An aspartate stands out among the nonpolar side chains at one site on the target, an ApeI dehydratase-like domain-containing protein from an unclassified Bdellovibrio. The binder is a nanobody of 124 residues. Every structure and binding outcome described here is computed, and none comes from experiment.

Target sequence: MIDLAKELSGTYTIRTKSDEALEVEIKPSPAWPYFSGHFPQMPVLPAVAMIDISQHFVQEMMQSKNLLSNISSFRIKNPVAPNDKVLVKIQKELKDQAGVPADTYHVSWVSCEGDKPLADISLQFLEL

Starting nanobody: QVQLQESGGGLVQAGGSLRLSCAASGRTLINRGMGWFRQAPGKEREFVAAVHSLVDITYYADSVKGRFTISRDNAKNTVFLQMNSLKPEDTAVYYCAGIRYFLGPYRAENYDYWGKGTQVTVSS

Co-folded model of the target and the binder:
Amino acid sequence: MIDLAKELSGTYTIRTKSDEALEVEIKPSPAWPYFSGHFPQMPVLPAVAMIDISQHFVQEMMQSKNLLSNISSFRIKNPVAPNDKVLVKIQKELKDQAGVPADTYHVSWVSCEGDKPLADISLQFLEL
Amino acid sequence: QVQLQESGGGLVQAGGSLRLSCAASGRTLINRGMGWFRQAPGKEREFVAAVHSLVDITYYADSVKGRFTISRDNAKNTVFLQMNSLKPEDTAVYYCAGIRYFLGPYRAENYDYWGKGTQVTVSS
């Protein structure tokens, strides 16, 4: 059974943190289980890892274990390799019209080099 | 905790089709994926298919690719396995299982919750 908090330990630095935003610099470890068998000659961080890691830091930002209930958008733009320095930017979405869930978070993955976009994810959470 | 209940098994002639269902209850949102495994008499439990709970990411064993389709209905907390072009080699007890992190979904030891299984028998 994977322990995501343990796997992330020592791989990231919090750059900024507020009630509505979080920026985390991450260097994916080649030892992460997510890279096993994906792919032996060209390891790439899979989409499911980006989802799990994004969920983890949103939960840390909200200081809650509210459950991820929906992914309203998810787009991978460029691959992420082991040891790439990436910046995960999380922004709580402000409700501005009827129908926008209060617990929606936008997560942008960008390269630390040249601000190349890597992925965009919108996560929705339910209160426990 | 999560409870899983399979249904839809039975006896079918080779070339036929069956659709298995796996209904989940309890704290189902803690699982990032659901999978199907099968076990024939005297054999190890083997991977069949898996699907991520929130995005359209699926995996299939080579032996079932093109014949089986895994799908989900999140409103009903249910995962399905559509089995077409069935062969006698598909005869087994089919188990559905839930996995907390969608990592190594081909390996049974990574799954946290298991159903009781449903028998599928394919006659020649």

Residues are numbered sequentially along each chain, not by an antibody scheme, and mutations always refer to the binder. At the start, the binder's CDR1 lies against target Gln55 and the strand from Leu67 to Ser69. CDR2 covers target Val48, Ile51 and the strand from Leu68 to Ile71. CDR3 reaches the aspartate, target Asp52, along with Val48, Pro33, Tyr34 and the N-terminal Met1, Ile2 and Leu4. Each mutant is made from and compared with the working design, the best so far.

## Mutant 1

Consider Y101L+N110Y. Does it raise, lower, or preserve binding to the target?

Prediction: Raises it. Binder Leu101 rests against target Leu4 and Asp52, as the tyrosine did. Binder Asn110 had no lasting contact, whereas Tyr110 reaches target Ile2 and Pro33, and binder Arg100 now meets target Met1. An aromatic ring suits those nonpolar side chains and may explain the gain, although neither mutation is tested alone. This becomes the working design.

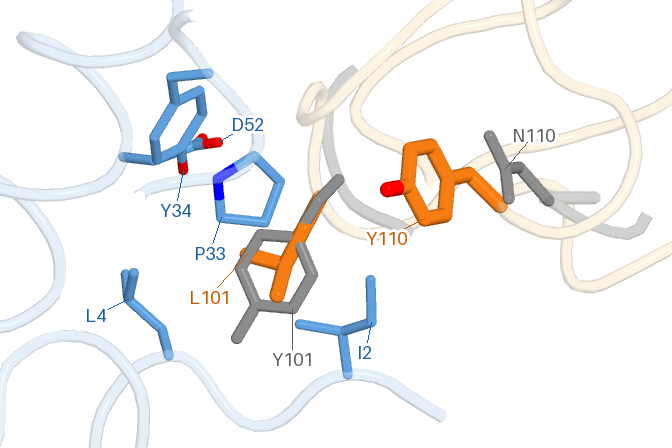
Y101L+N110Y near target Ile2, Leu4, Pro33, Tyr34 and Asp52, with old side chains in gray, new ones in orange and target residues in blue. The close-ups each come from a single predicted structure, whose polar contacts are dashed; only those that persist from model to model count as bonds in the text.

## Mutant 2

Is L101Y+Y110M affinity-enhancing, affinity-reducing, or neutral toward the target?

Prediction: Strongly affinity-reducing. No reliable binding arrangement emerges, and the mutant is dropped. It replaces the side chains touching target Leu4 and Asp52 (binder 101) and Ile2 and Pro33 (binder 110). The starting design docked with Tyr101, so suspicion falls on the flexible Met110 or on the combination.

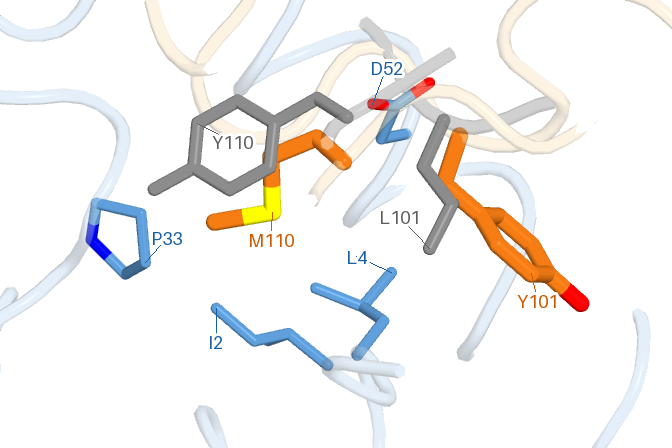
L101Y+Y110M with target Ile2, Leu4, Pro33 and Asp52.

## Mutant 3

Does D56S+F102H+G104N weaken binding?

Prediction: Yes, greatly. The complex cannot be modelled with confidence, so the working design stands. In that design, binder Phe102 lies against target Val48 and hydrogen-bonds to Asp52 through its backbone, while binder Asp56 and Gly104 make no persistent contact. These contacts do not reveal which mutation is responsible.

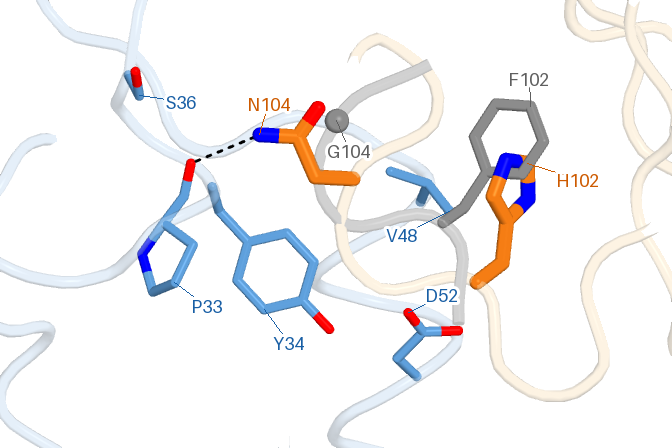
F102H+G104N with target Pro33, Tyr34, Ser36, Val48 and Asp52.

## Mutant 4

Consider N31I+F102H+G104N. Does binding rise, fall, or hold?

Prediction: It rises greatly. Binder His102 keeps the Val48 contact and the backbone hydrogen bond to target Asp52. Binder Asn104 grazes target Pro33 and Ser36, and its neighbor Leu103 gains a backbone-to-backbone hydrogen bond with target Tyr34, perhaps because the loop sits better. Binder 31 has no regular contact before or after.

Mutant 3 shares F102H+G104N, so that pair cannot be harmful in every setting. The contrast points to D56S, N31I or both, acting in some way the contacts do not show. All three mutations of mutant 4 enter the working design.

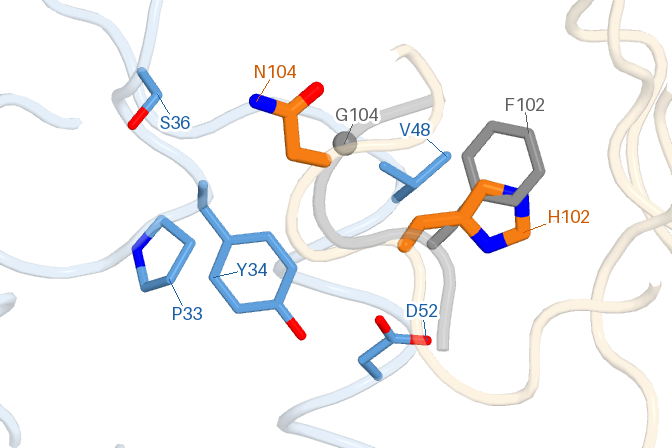
F102H+G104N beside target Pro33, Tyr34, Ser36, Val48 and Asp52.

## Mutant 5

How would you classify R100Y+L101K: affinity-enhancing, affinity-reducing, or neutral?

Prediction: Affinity-reducing, by a wide margin. In the working design, binder Arg100 touches target Met1 and hydrogen-bonds to the Ile2 backbone; Tyr100 does neither. Binder Leu101 nestles against target Ile2, Leu4 and Asp52, while Lys101 only brushes Asp52. A positive charge near the aspartate apparently fails to repay these losses.

Other contacts shift too. Binder Ile57, Tyr59 and His102 pick up target Phe74, Val48 and Leu4, respectively, while binder Ile30, Arg32 and Val55 lose their contact with Leu67, bond to the Leu68 backbone and contact with Ile51. The mutant is discarded.

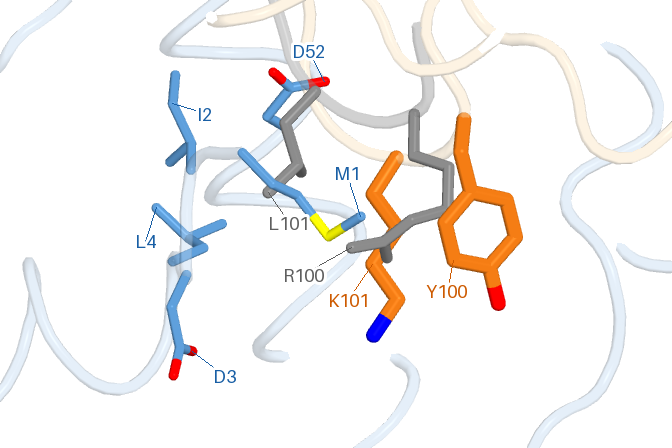
R100Y+L101K with target Met1, Ile2, Asp3, Leu4 and Asp52.

## Mutant 6

Does D112R weaken binding?

Prediction: Yes, severely. Binder Asp112 touches target Met1, but Arg112 does not, and binder Arg100 loses its hydrogen bond to the target Ile2 backbone. The aspartate's negative charge plausibly holds Arg100 in position, whereas another arginine would repel it. Asp112 stays.

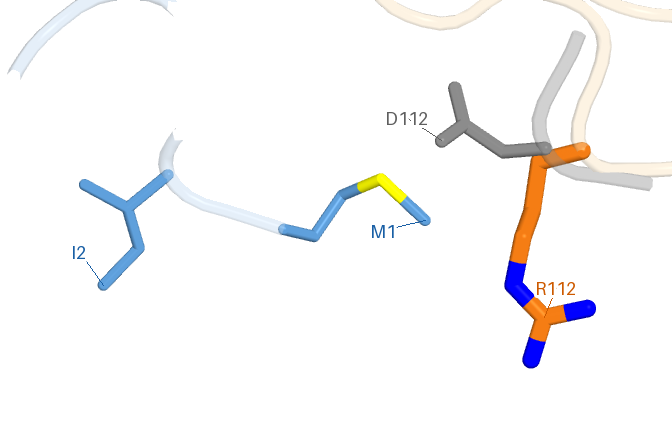
D112R with target Met1 and Ile2.

## Mutant 7

Consider L103M+D112I. Is binding raised, lowered, or preserved?

Prediction: Lowered. Binder Met103 keeps leucine's contacts with target Ile2, Pro33 and Tyr34 and extends to Leu4 and Glu7, but the backbone hydrogen bond with Tyr34 disappears. Binder Ile112 leaves target Met1, and Arg100 lets go of both Met1 and the Ile2 backbone. This fits a supporting role for Asp112, though either mutation could contribute to the decline. Neither is kept.

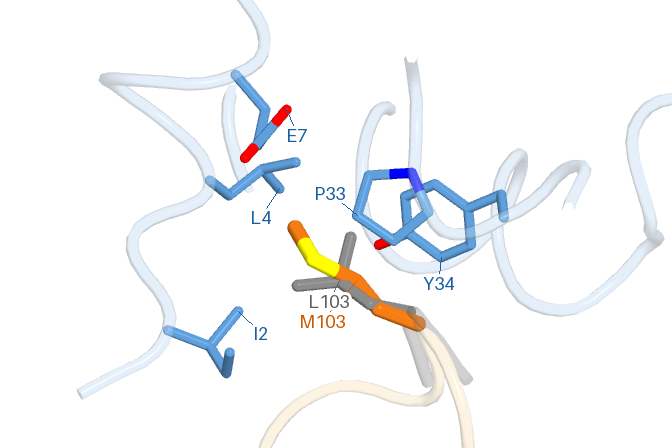
L103M among target Ile2, Leu4, Glu7, Pro33 and Tyr34.

## Mutant 8

Is the R32A+Y110D+Y111S variant affinity-enhancing, affinity-reducing, or neutral?

Prediction: Sharply affinity-reducing. The mutant finds no dependable placement and is set aside. Binder Arg32 lies against target Leu68 and hydrogen-bonds to its backbone and to Gln55, and alanine has little to offer in exchange. Binder Asp110 substitutes a charge for the ring on target Ile2 and Pro33. Binder Tyr111 has no stable target contact but might support the loop. The blame cannot be divided.

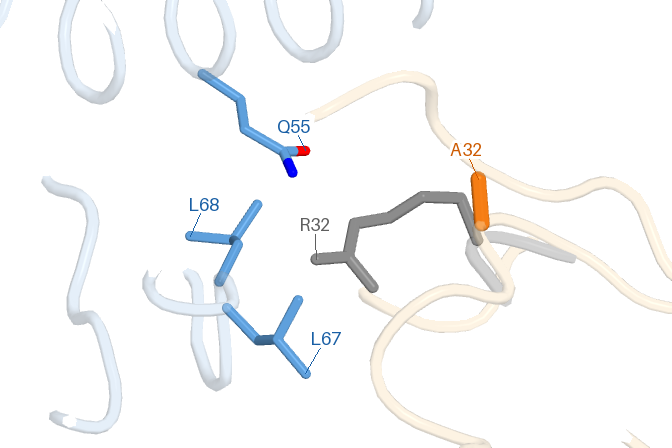
R32A laid onto the working design's pose, with target Gln55, Leu67 and Leu68.

## Mutant 9

Does V55P+R100G weaken binding?

Prediction: Yes, drastically, leaving no trustworthy model of the complex. Binder Val55 fits against target Ile51 and Ile71, and proline may distort CDR2 there. Glycine removes the binder Arg100 side chain that engages target Met1 and Ile2. Either could be enough, and the working design is unchanged.

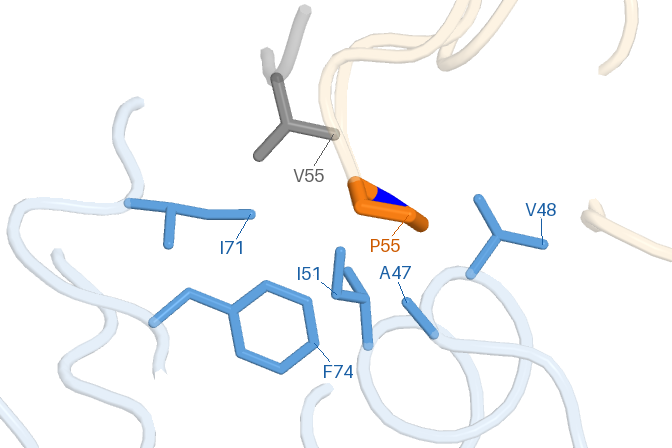
V55P laid onto the working design's pose, with target Ala47, Val48, Ile51, Ile71 and Phe74.

## Mutant 10

Consider L29G+H102R. Does it raise, lower, or preserve binding?

Prediction: Lowers it greatly. The docking becomes uncertain, and the mutant is dropped. Glycine gives up binder Leu29's nonpolar contact with target Leu67 and Leu126. At binder 102, a long, charged arginine may fit against target Val48 less well than a ring, even with Asp52 nearby. The two effects cannot be separated.

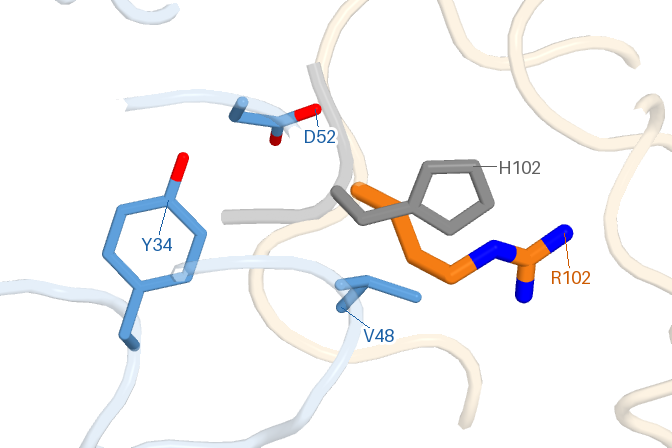
H102R with target Tyr34, Val48 and Asp52.

## Mutant 11

Would you classify R32L as affinity-enhancing, affinity-reducing, or neutral?

Prediction: Affinity-enhancing. Binder Leu32 keeps the contact with target Leu68 while giving up arginine's hydrogen bonds to Gln55 and the Leu68 backbone. This single mutation shows those bonds to be dispensable in the model. Leucine probably matches its nonpolar neighbor without the cost of stripping water from a charge. R32L joins the working design.

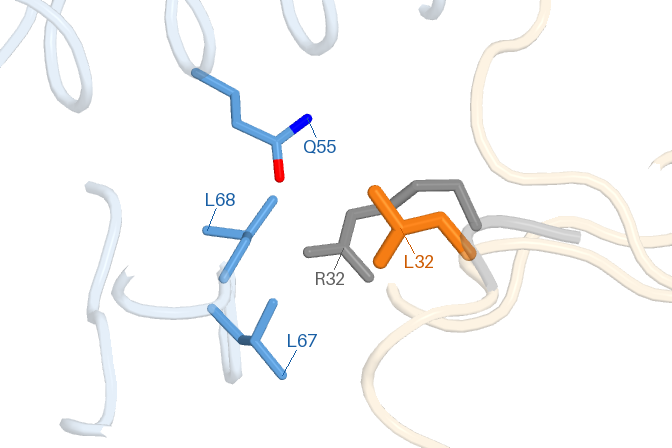
R32L with target Gln55, Leu67 and Leu68.

## Mutant 12

Does I30L+R107V+D112R weaken binding?

Prediction: Yes, considerably. Binder Leu30 meets target Leu67 more fully than isoleucine did, and binder 107 has no sustained contact in either form. Binder Arg112 only skims target Met1, Arg100 loses Met1 and its bond to the Ile2 backbone, and Leu101 loses Ile2. The resemblance to mutant 6 implicates D112R, which could mask any benefit from I30L. Nothing is carried forward.

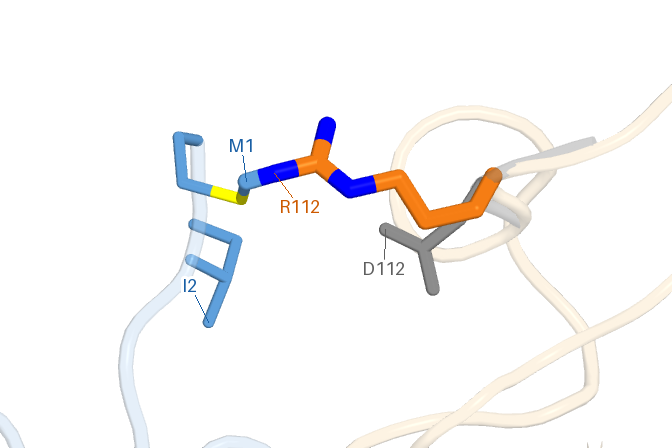
D112R near target Met1 and Ile2.

## Mutant 13

Consider L54E. Does binding rise, fall, or hold?

Prediction: It falls steeply, and no convincing complex remains. Binder Leu54 lies along target Leu68, Ser69, Asn70 and Ile71. Glutamate would press a charge against a stretch with nonpolar ends and no positive side chain to receive it, which likely explains the loss. Leu54 stays.

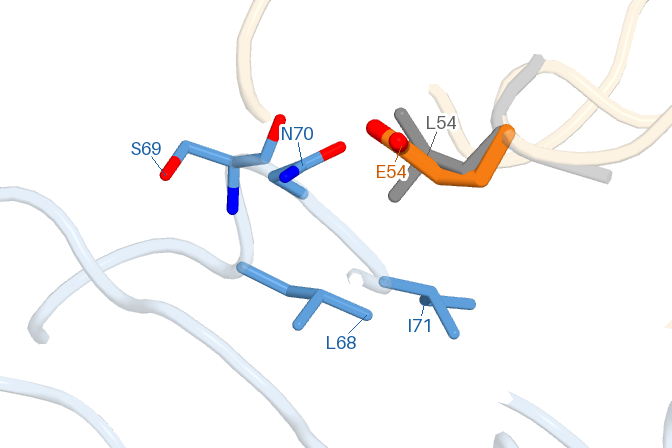
L54E laid onto the working design's pose, with target Leu68, Ser69, Asn70 and Ile71.

## Mutant 14

Is A108S+D112R affinity-enhancing, affinity-reducing, or neutral?

Prediction: Strongly affinity-reducing. Binder 108 makes no lasting contact as alanine or serine. Here Arg112 does keep target Met1, and binder Tyr106 gains target His38. Yet binder Arg100 again loses Met1 and the Ile2 backbone, and Leu101 loses Ile2. Asp112 therefore seems to matter more for arranging the loop than for touching Met1. The mutant is discarded.

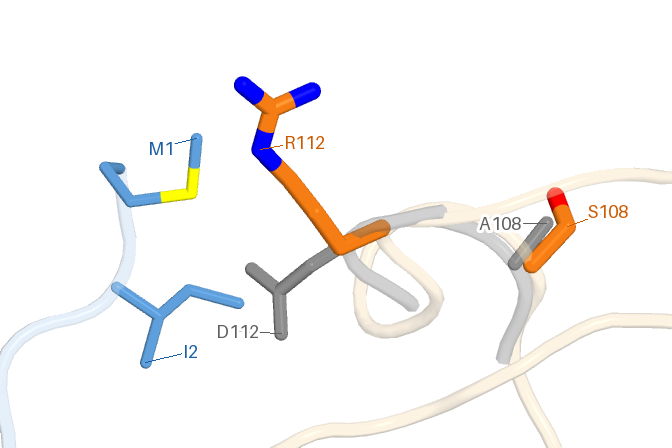
A108S+D112R with target Met1 and Ile2.

## Mutant 15

Does R107V+D112R weaken binding?

Prediction: Yes, by a large margin. Binder Val107, like the arginine it replaces, has no consistent target contact. Binder Arg112 leaves target Met1, Arg100 releases Met1 and the Ile2 backbone, and Leu101 parts from Ile2. D112R is again the likely cause, and the working design stands.

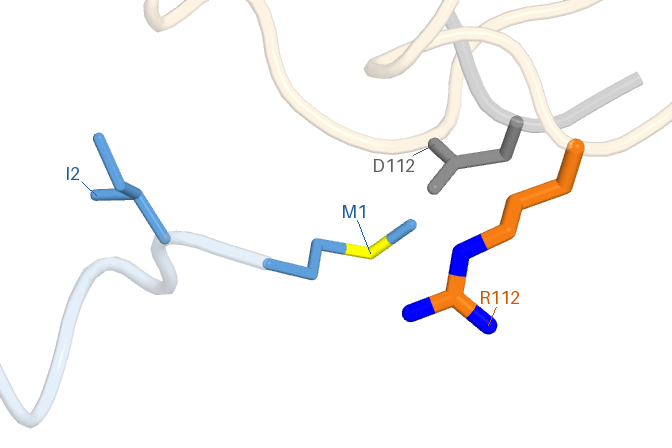
D112R beside target Met1 and Ile2.

## What the target wants

The best design is mutant 11, carrying N31I+R32L+Y101L+F102H+G104N+N110Y. Its interface is modelled with confidence, and it is predicted to bind far better than the starting nanobody.

Final sequence: QVQLQESGGGLVQAGGSLRLSCAASGRTLIILGMGWFRQAPGKEREFVAAVHSLVDITYYADSVKGRFTISRDNAKNTVFLQMNSLKPEDTAVYYCAGIRLHLNPYRAEYYDYWGKGTQVTVSS

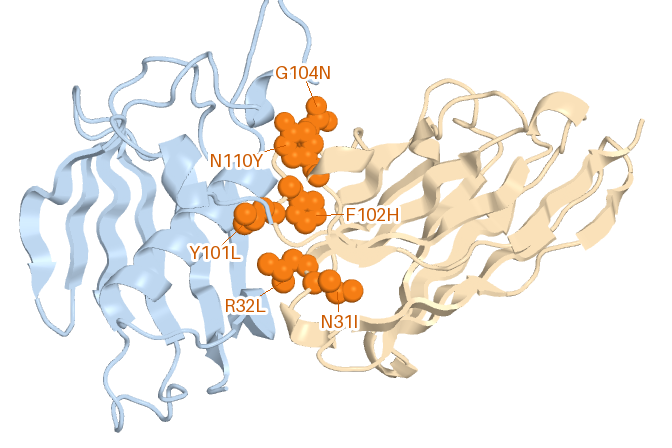
The whole final complex, with the target in pale blue, the binder in pale orange and the side chains that differ from the start as orange spheres.

The predictions favor nonpolar side chains along the target's strand and neighboring helix: binder Leu29 on Leu67, Leu32 on Leu68, Leu54 along Leu68 to Ile71, Val55 on Ile51 and Ile71, and Ile57 on Val48. Single mutations support leucine over a charged residue at both 32 and 54.

In CDR3, they favor binder Leu101, Leu103 and Tyr110 around target Ile2, with Leu101 also covering Leu4, Leu103 covering Pro33 and Tyr34, and Tyr110 covering Pro33. Binder His102 sets a ring against target Val48 and bonds to Asp52 through its backbone. Further hydrogen bonds join the backbones of binder Leu103 and target Tyr34 and, in the final model, binder Asn104 and target Ser36. Binder Arg100 holds target Met1 and the Ile2 backbone, apparently supported by binder Asp112.

The predictions most clearly disfavor arginine at binder 112 and glutamate at 54. With less certainty, since the mutations come in combinations, they also disfavor replacing Arg100 or Tyr110, shrinking Leu29, putting proline at 55, and placing a positive charge at 101 or 102 beside target Asp52.